Mutating a minibinder against a YdhG-like protein

The target was the YdhG-like domain-containing protein from Nitrosarchaeum sp. AC2.

Target sequence: MTESKKQTQTIDEYIATFPKNIQDILEQIRQIIKKSASKSEETISYGIPTFKLNGNLVHFAAFKNHIGFYPTPSAIKLFKKELSPYKQAKGSVQFPLDKPIPFEIIKKIVKQRVKENLSKKS

Starting binder sequence: MSEEDRRDYEELAFSILKDLEDEFDEEFLPFLYKAIERAKGSEEGFERLFDILMERVIRRRRED

This is the structural model for those sequences.
Amino acid sequence: MTESKKQTQTIDEYIATFPKNIQDILEQIRQIIKKSASKSEETISYGIPTFKLNGNLVHFAAFKNHIGFYPTPSAIKLFKKELSPYKQAKGSVQFPLDKPIPFEIIKKIVKQRVKENLSKKS
Amino acid sequence: MSEEDRRDYEELAFSILKDLEDEFDEEFLPFLYKAIERAKGSEEGFERLFDILMERVIRRRRED
């Protein structure tokens, strides 16, 4: 019998729930976001890693067979060509775990999201 | 909270739920869809739902 208490309250705790190979991928994504958005805040929202910078910036998570990346609908639309190899929805994209994760695309998207969020607050 | 703000969090929540679909067995799905309906219109309701869902997913990983 488990307590009804929230199991993951930090990105560290979230990452620790996965096998080591998945932990390494999640940490690499986390570090790319931290470096690209150095003033952002880490948190957990909707049970998944979340970064905030003047509002929500990006979310990401690991699933059975893919990474889910949630950079907002505007970012998905803007990067549609570069994201064309991947399964997309309005505000999300899937990166299969059986293929290399496109860290450079993630970085470009995060930098664009930073620019967007900072310009809305100025 | 504006209506646009409410739709934004619901779109995010549904996107994550779609990705979570493969984490749950077919017998759980009717319960999940009912819980989603109860959470609609409330960001706090979705947050609470996701806390429950992620706890269930984590527990299953530990059992495997």
């Amino acid at each position: 019998m488990t307590e009804s208490k929230k199991q993951t309250q930090t990105i560290d705790e979230y990452i620790a729930t996965f096998p080591k190979n998945i932990q390494d991928i999640l940490e690499q994504i986390r570090q790319i976001i931290k470096k690209s958005a150095s003033k952002s805040e880490e948190t957990i929202s909707y049970g998944i890693p979340t970064f905030k910078l003047n509002g929500n910036l990006v979310h990401f998570a690991a699933f059975k067979n893919h990474i889910g990346f949630y950079p907002t609908p505007s970012a998905i639309k803007l990067f549609k060509k570069e994201l064309s190899p991947y399964k997309q929805a309005k505000g999300s994209v899937q990166f299969p775990l059986d293929k290399p994760i496109p860290f450079e695309i993630i970085k470009k998207i995060v930098k664009q999201r930073v620019k967007e969020n900072l310009s809305k607050k100025s | 909270m504006s209506e646009e703000d409410r739709r934004d969090y619901e779109e995010l929540a549904f996107s994550i739920l779609k990705d979570l679909e493969d984490e749950f067995d077919e017998e759980f799905l009717p319960f999940l869809y009912k819980a989603i309906e109860r959470a609609k219109g409330s960001e706090e309701g979705f947050e609470r739902l996701f806390d429950i869902l992620m706890e269930r997913v984590i527990r299953r990983r530990r059992e495997d």

Nothing here was measured: every structure was predicted, and every effect on binding was judged from a model's rating of the interface.

Round 1. The starting design, the first parent, received D8E and K18E in helix 1. Neither original residue made a consistent contact with the target. By the score the variant was about level with the parent, which was kept. E8 stayed clear of the target and E18 only grazed target A89. Even a charge reversal was tolerated, probably because it lay at the rim of the interface.

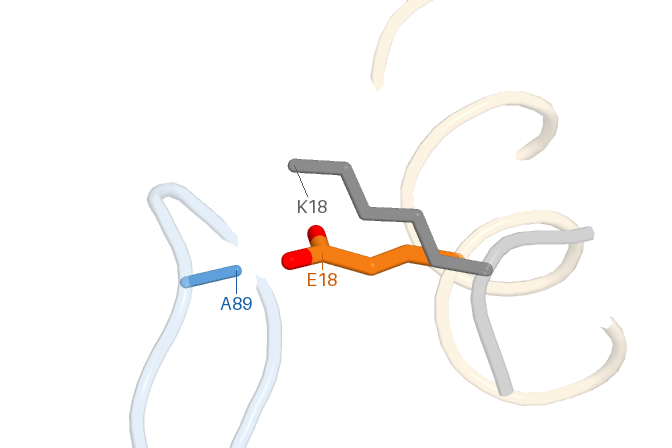
K18E beside target A89, with the old side chain in gray, the new one in orange and the target in blue. Only one of the repeated predictions is pictured each time, with dashes for its possible hydrogen bonds; the text follows the consensus of the predictions, so the two can differ.

Round 2. The single mutation I16A shortened a helix 1 side chain that rested against target Y46, I48 and Y70. The variant was far inferior by the score and was dropped. It could no longer be placed reliably on the target. Alanine presumably left a hollow among these aromatic and aliphatic groups, suggesting that position 16 needed hydrophobic bulk.

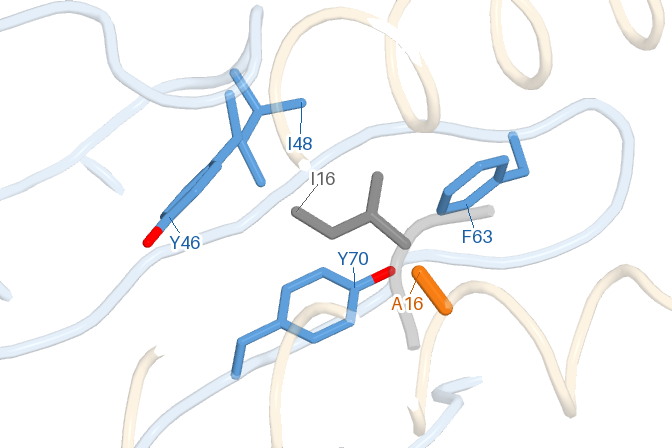
I16A with target Y46, I48, F63 and Y70.

Round 3. D22Q in helix 1 was combined with E43D, E47G and I58E in helix 3. In the parent, D22 brushed target K64, E43 hydrogen-bonded to target Y46, and I58 lay against target T17. E47 contacted target S45 and Y46 and hydrogen-bonded to the latter's backbone. The score marked this set as far inferior, and it was discarded. No dependable arrangement of the complex emerged. Shortening the side chains around target Y46, putting glycine in a helix and replacing a hydrophobic contact with a charge could each have contributed.

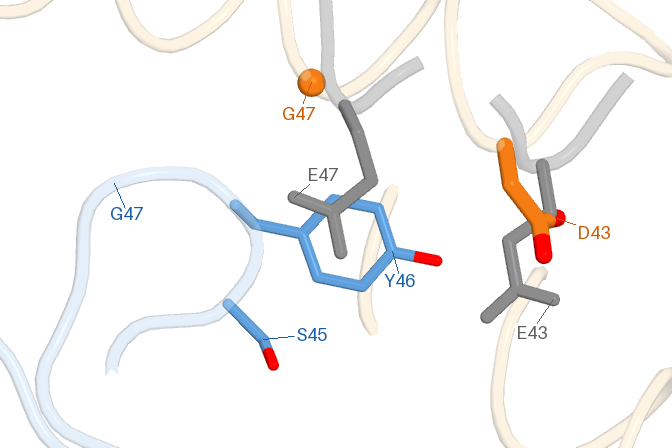
E47G and E43D with target S45, Y46 and G47.

Round 4. The mutations were L12I, E23R, F50L and R61G. On helix 1, L12 sat against target Y46, H59 and Y70, and E23 hydrogen-bonded to the backbone of target K64. On helix 3, F50 met target Y46, while R61 hydrogen-bonded to target T17 and leaned on target F18. The result was inferior by the score, so the parent stayed. The binder settled in a different pose, with I12 on target G47, L50 on target I48 and Y70, and neither R23 nor G61 steadily engaged. The original side chains may have helped fix its orientation, though their roles could not be separated.

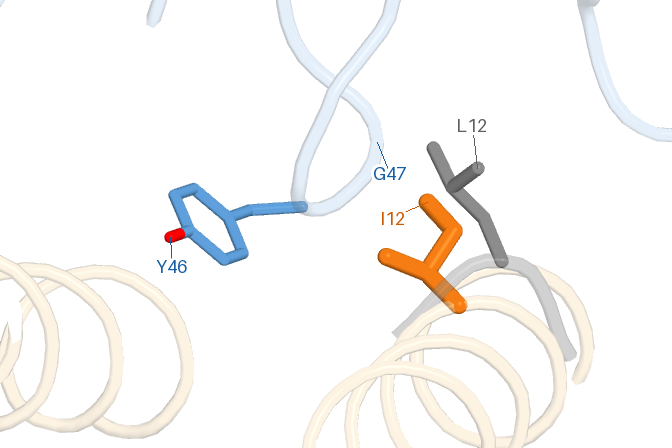
L12I with target Y46 and G47, the old binder superimposed on the new pose.

Round 5. F50M and D51E changed neighbours in helix 3 that touched target Y46 and K6, respectively. This pair proved inferior by the score and was not kept. M50 still reached target Y46, but E51 only skimmed target Y46 and G47. Although M54 picked up target I48, I16 lost target Y46, E47 lost its packing against target S45, and R61 lost its hydrogen bond to target T17. A flexible chain in place of the ring, or the longer acid, may have unsettled the surrounding fit.

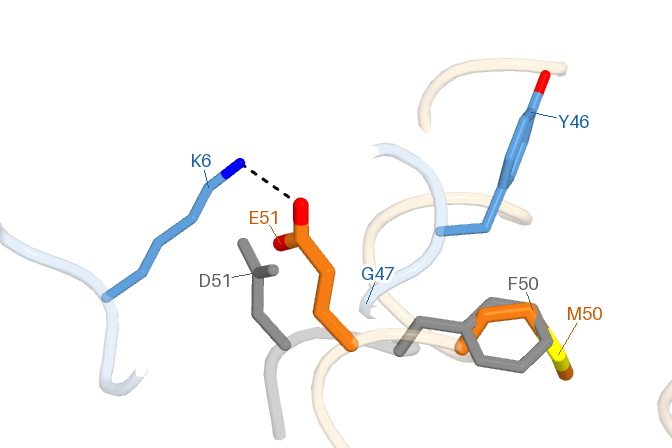
D51E and F50M with target K6, Y46 and G47.

Round 6. I16L in helix 1 came with D51A, I52R and M54Q in helix 3. I16 had contacted target Y46, I48 and Y70, D51 target K6, and M54 target G47, while I52 had no regular partner on the target. The variant was superior by the score and became the parent, carrying all four mutations forward. L16 kept the same partners, Q54 reached target I48 as well as G47, A51 lightly touched target Y46 and G47, and R52 stayed out of the interface. E11 gained target P73, whereas F46 lost target Y46 and E47 gave up its packing against target S45 and its bond to the Y46 backbone. Leucine's shape or glutamine's placement may have suited the patch around target I48, but no mutation was tested alone.

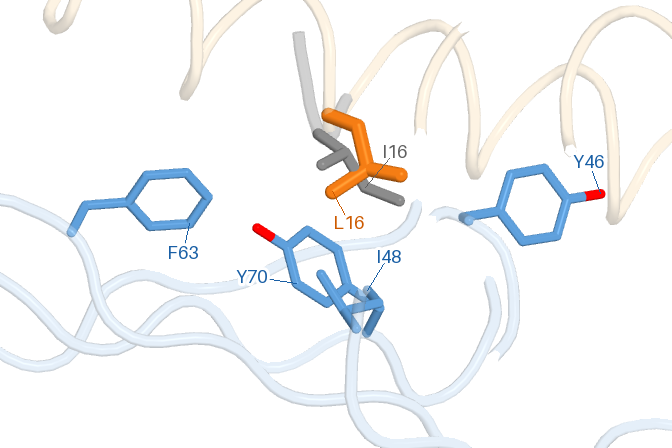
I16L with target Y46, I48, F63 and Y70.

Round 7. The next set was E11F, D19P, F50Q and E55I. D19, in helix 1, lay against target F63 and H66 and hydrogen-bonded to target H66, Y70 and Q94. E11 touched target P73 and K90, F50 touched target Y46, and E55 hydrogen-bonded to target Q7. Far inferior by the score, the variant was set aside. Its position on the target was too uncertain to assign contacts. D19P was a plausible culprit, since proline both distorts a helix and lacks the carboxylate behind those hydrogen bonds, but the other mutations also altered interface residues.

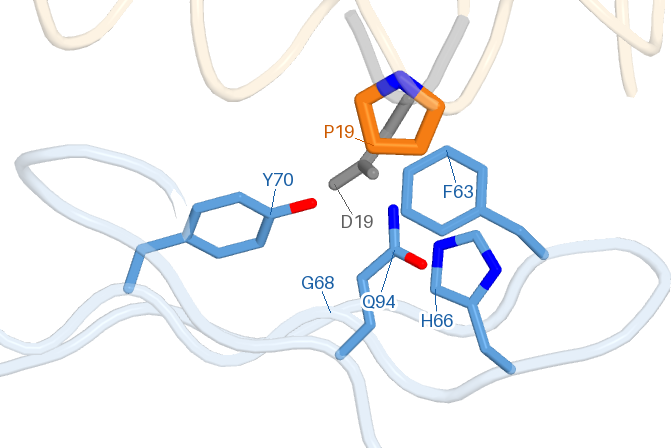
D19P with target F63, H66, Y70 and Q94, the variant superimposed on the parent's pose.

Round 8. E47L and R62L were both in helix 3, where E47 now hydrogen-bonded to target S45 and rested on target Y46, and R62 just reached target T17. By the score the pair was far inferior, and the parent was retained. The prediction gave no trustworthy placement. Leucine's side chain cannot hydrogen-bond and may have been a poor match for the polar edge at target S45, although this round alone could not distinguish the two mutations.

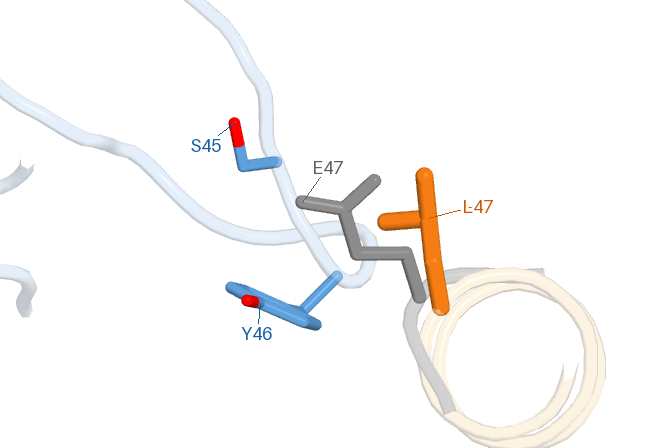
E47L with target S45 and Y46.

Round 9. Y9H, E11P and L12R in helix 1 were joined by Q54E in helix 3. Y9 had grazed target Y46, and E11 had touched target P73 and K90. L12 had nestled among target Y46, H59 and Y70, and Q54 against target G47 and I48. This variant came out far inferior by the score and was dropped. No reliable complex was predicted. Likely liabilities included a proline within the helix, an arginine pushed among aromatic rings and an acid beside nonpolar target I48.

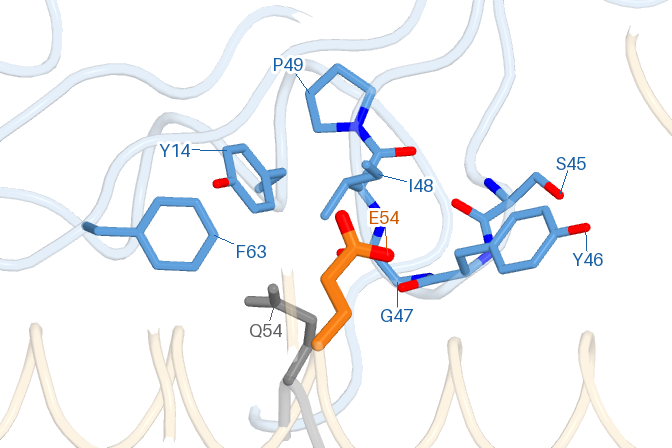
Q54E with target Y46, G47, I48 and their neighbours, the variant superimposed on the parent's pose.

Round 10. The parent received L16I, E23Y, A51E and E55T. L16 contacted target Y46, I48 and Y70, and E23 lay along target F63 and K64, bonding to the latter's backbone. A51 skimmed target Y46 and G47, and E55 hydrogen-bonded to target Q7. The combination was far inferior by the score and went no further. I16 and Y23 kept their predecessors' partners, and E51 met target Q7 as T55 let go of it. F46 regained target Y46, but E11 lost target P73 and Q54 lost target I48. These modest shifts did not readily explain so large a decline.

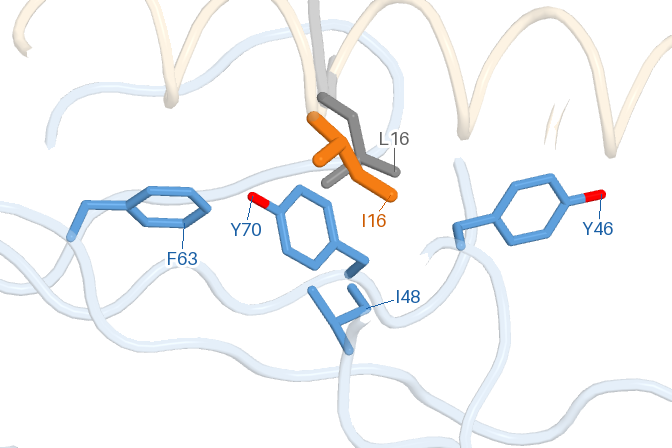
L16I with target Y46, I48, F63 and Y70.

Round 11. L12V shortened the helix 1 residue touching target Y46, H59 and Y70, while D19E lengthened the one hydrogen-bonded to target H66, Y70 and Q94. The score rated the variant far inferior, leaving the parent in place. Both new residues lost target Y70, although V12 kept target Y46 and H59 and E19 still bonded to target H66 and Q94. L20 also lost target F63. Each mutation preserved chemical character, so side-chain length around target Y70 seemed to matter at one or both positions.

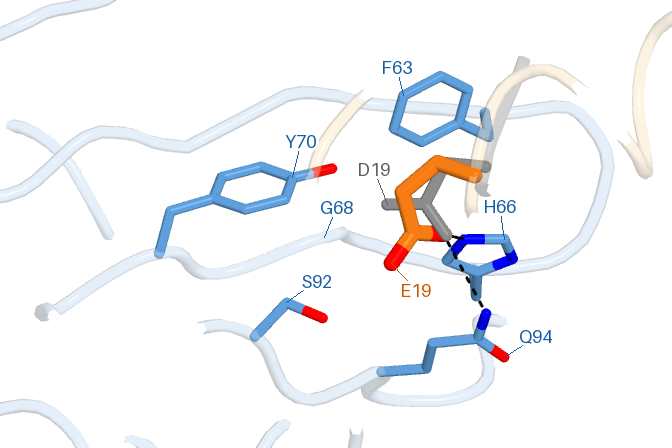
D19E with target F63, H66, Y70 and Q94.

Round 12. S15G removed a helix 1 side chain that lay against target Y70 and hydrogen-bonded to target S92. Superior by the score, this variant became the parent. G15 made only glancing contact with target Y70, A89 and S92. Elsewhere, R7 came near the similarly charged target K90, and E55 stopped packing against target Q7. The gain belonged to this one mutation, yet the contacts did not account for it. Glycine usually destabilizes helices, but here it may have let helix 1 sit more comfortably on the target.

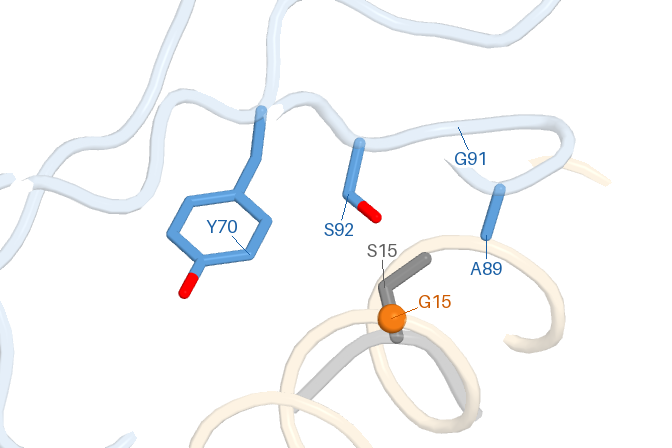
S15G with target Y70, A89, G91 and S92.

Round 13. Y9F, E47K, F50M and Q54M all faced the region around target Y46. Y9 brushed that tyrosine, E47 and F50 pressed against it, E47 also bonded to target S45, and Q54 covered target G47 and I48. The set was inferior by the score and was not adopted. F9, K47 and M50 all contacted target Y46, M54 kept the glutamine's partners, and R7 moved away from target K90. These contacts showed no obvious defect. F50M had also appeared in round 5, hinting that methionine was an imperfect substitute for the aromatic ring.

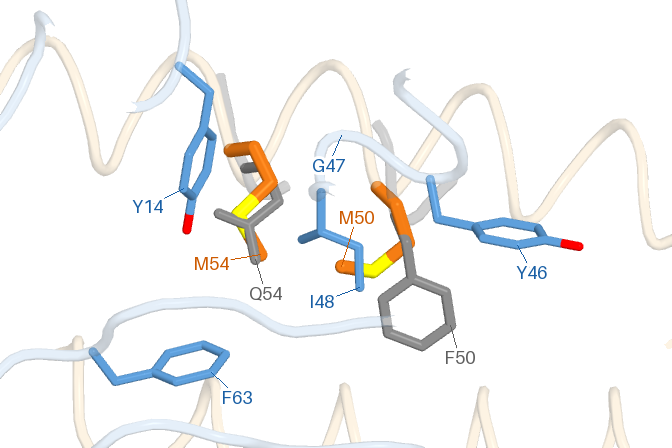
Q54M and F50M with target Y14, Y46, G47, I48 and F63.

Round 14. E47K was paired with R62L, replacing the glutamate that engaged target S45 and Y46 and the arginine that grazed target T17. By the score this pair was superior, and both mutations passed into the parent. K47 lay against target Y46 without the bond to S45, and sat close to the positive target K52. L62 made faint contact with target K5 and T17. These contacts offered no clear reason for the gain. Because round 8 shared R62L, its decline probably came from leucine at 47, although that parent still had S15. Lysine may have fitted better by laying its long chain on the tyrosine while keeping a water-friendly tip.

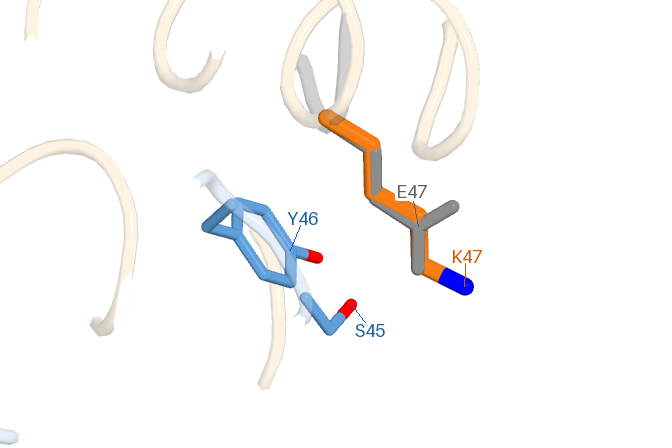
E47K with target S45 and Y46.

Round 15. R7E reversed a helix 1 charge near target K90, and R61W replaced the helix 3 arginine that hydrogen-bonded to target T17 and touched target F18. The variant was inferior by the score, and the parent stood. E7 had no lasting target contact, while W61 lost the hydrogen bond and spread across target F18, P19, I22, F63 and K64. Binder D64 formed a salt bridge with target K64, and D8 lost target P73. The wider contact apparently did not repay what was lost, though either mutation could have been responsible.

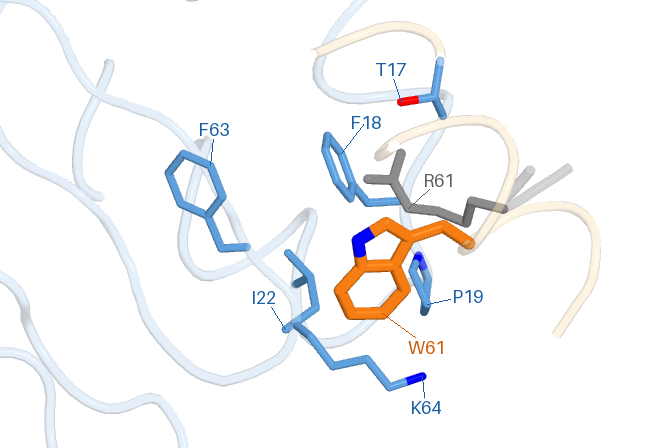
R61W with target T17, F18, P19, I22, F63 and K64.

Round 16. R61W was made alone, again replacing the arginine that engaged target T17 and F18. It was inferior by the score and was not kept. W61 covered the same target residues as in round 15, and binder R60 came close to the like charge of target K64. Tryptophan was thus enough to cause a decline without R7E, perhaps through the missing bond to target T17 or the new repulsion. Touching more of the target did not guarantee better predicted binding.

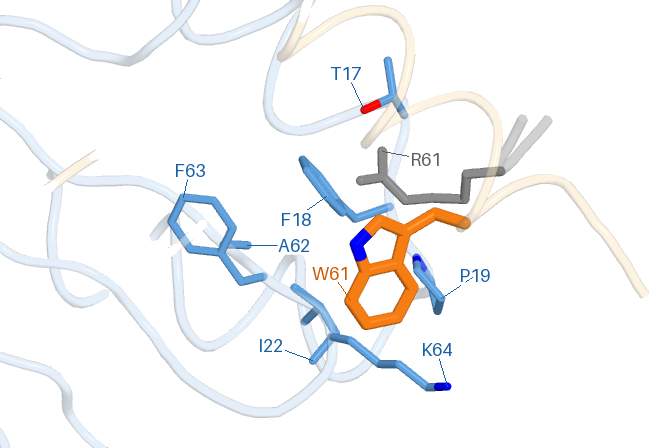
R61W with target T17, F18, P19, I22, A62, F63 and K64.

The best design was the one from round 14, far superior to the start by the score and with a confidently predicted interface. It carried S15G, I16L, E47K, D51A, I52R, M54Q and R62L.

Final binder sequence: MSEEDRRDYEELAFGLLKDLEDEFDEEFLPFLYKAIERAKGSEEGFKRLFARLQERVIRRRLED

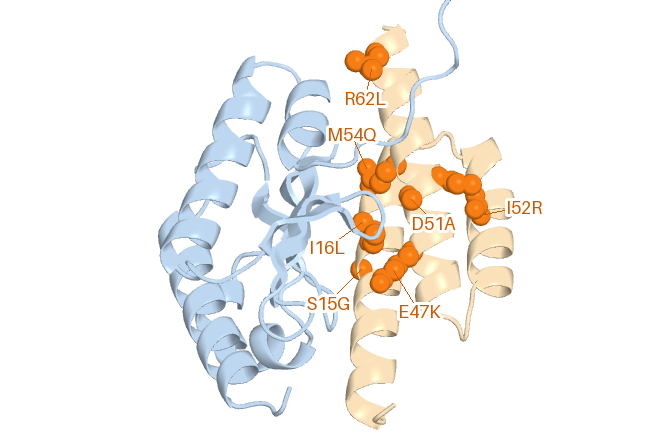
The whole final complex, with the target in pale blue, the binder in pale orange and the side chains that differ from the start as orange spheres.

For this target, the predictions favored closely fitted hydrophobic side chains on the patch formed by target Y46, I48, H59, F63 and Y70. Binder L12, L16, L20, F46 and F50 supplied them, and the need for bulk was clearest at 16. Beside that core, the favored design kept hydrogen bonds from D19 to target H66, Y70 and Q94, from E23 to the backbone of target K64, from E43 to target Y46 and from R61 to target T17. Glycine was preferred to serine at binder position 15. Lysine or glutamate appeared to suit 47, while L16, K47, A51, R52, Q54 and L62 were supported only in combinations.

The predictions argued directly against alanine at binder position 16 and tryptophan at 61. With less certainty, because other mutations came along, they also disfavored changing L12, D19 or F50, placing leucine or glycine at 47 or glutamate at 51, and putting proline into helix 1.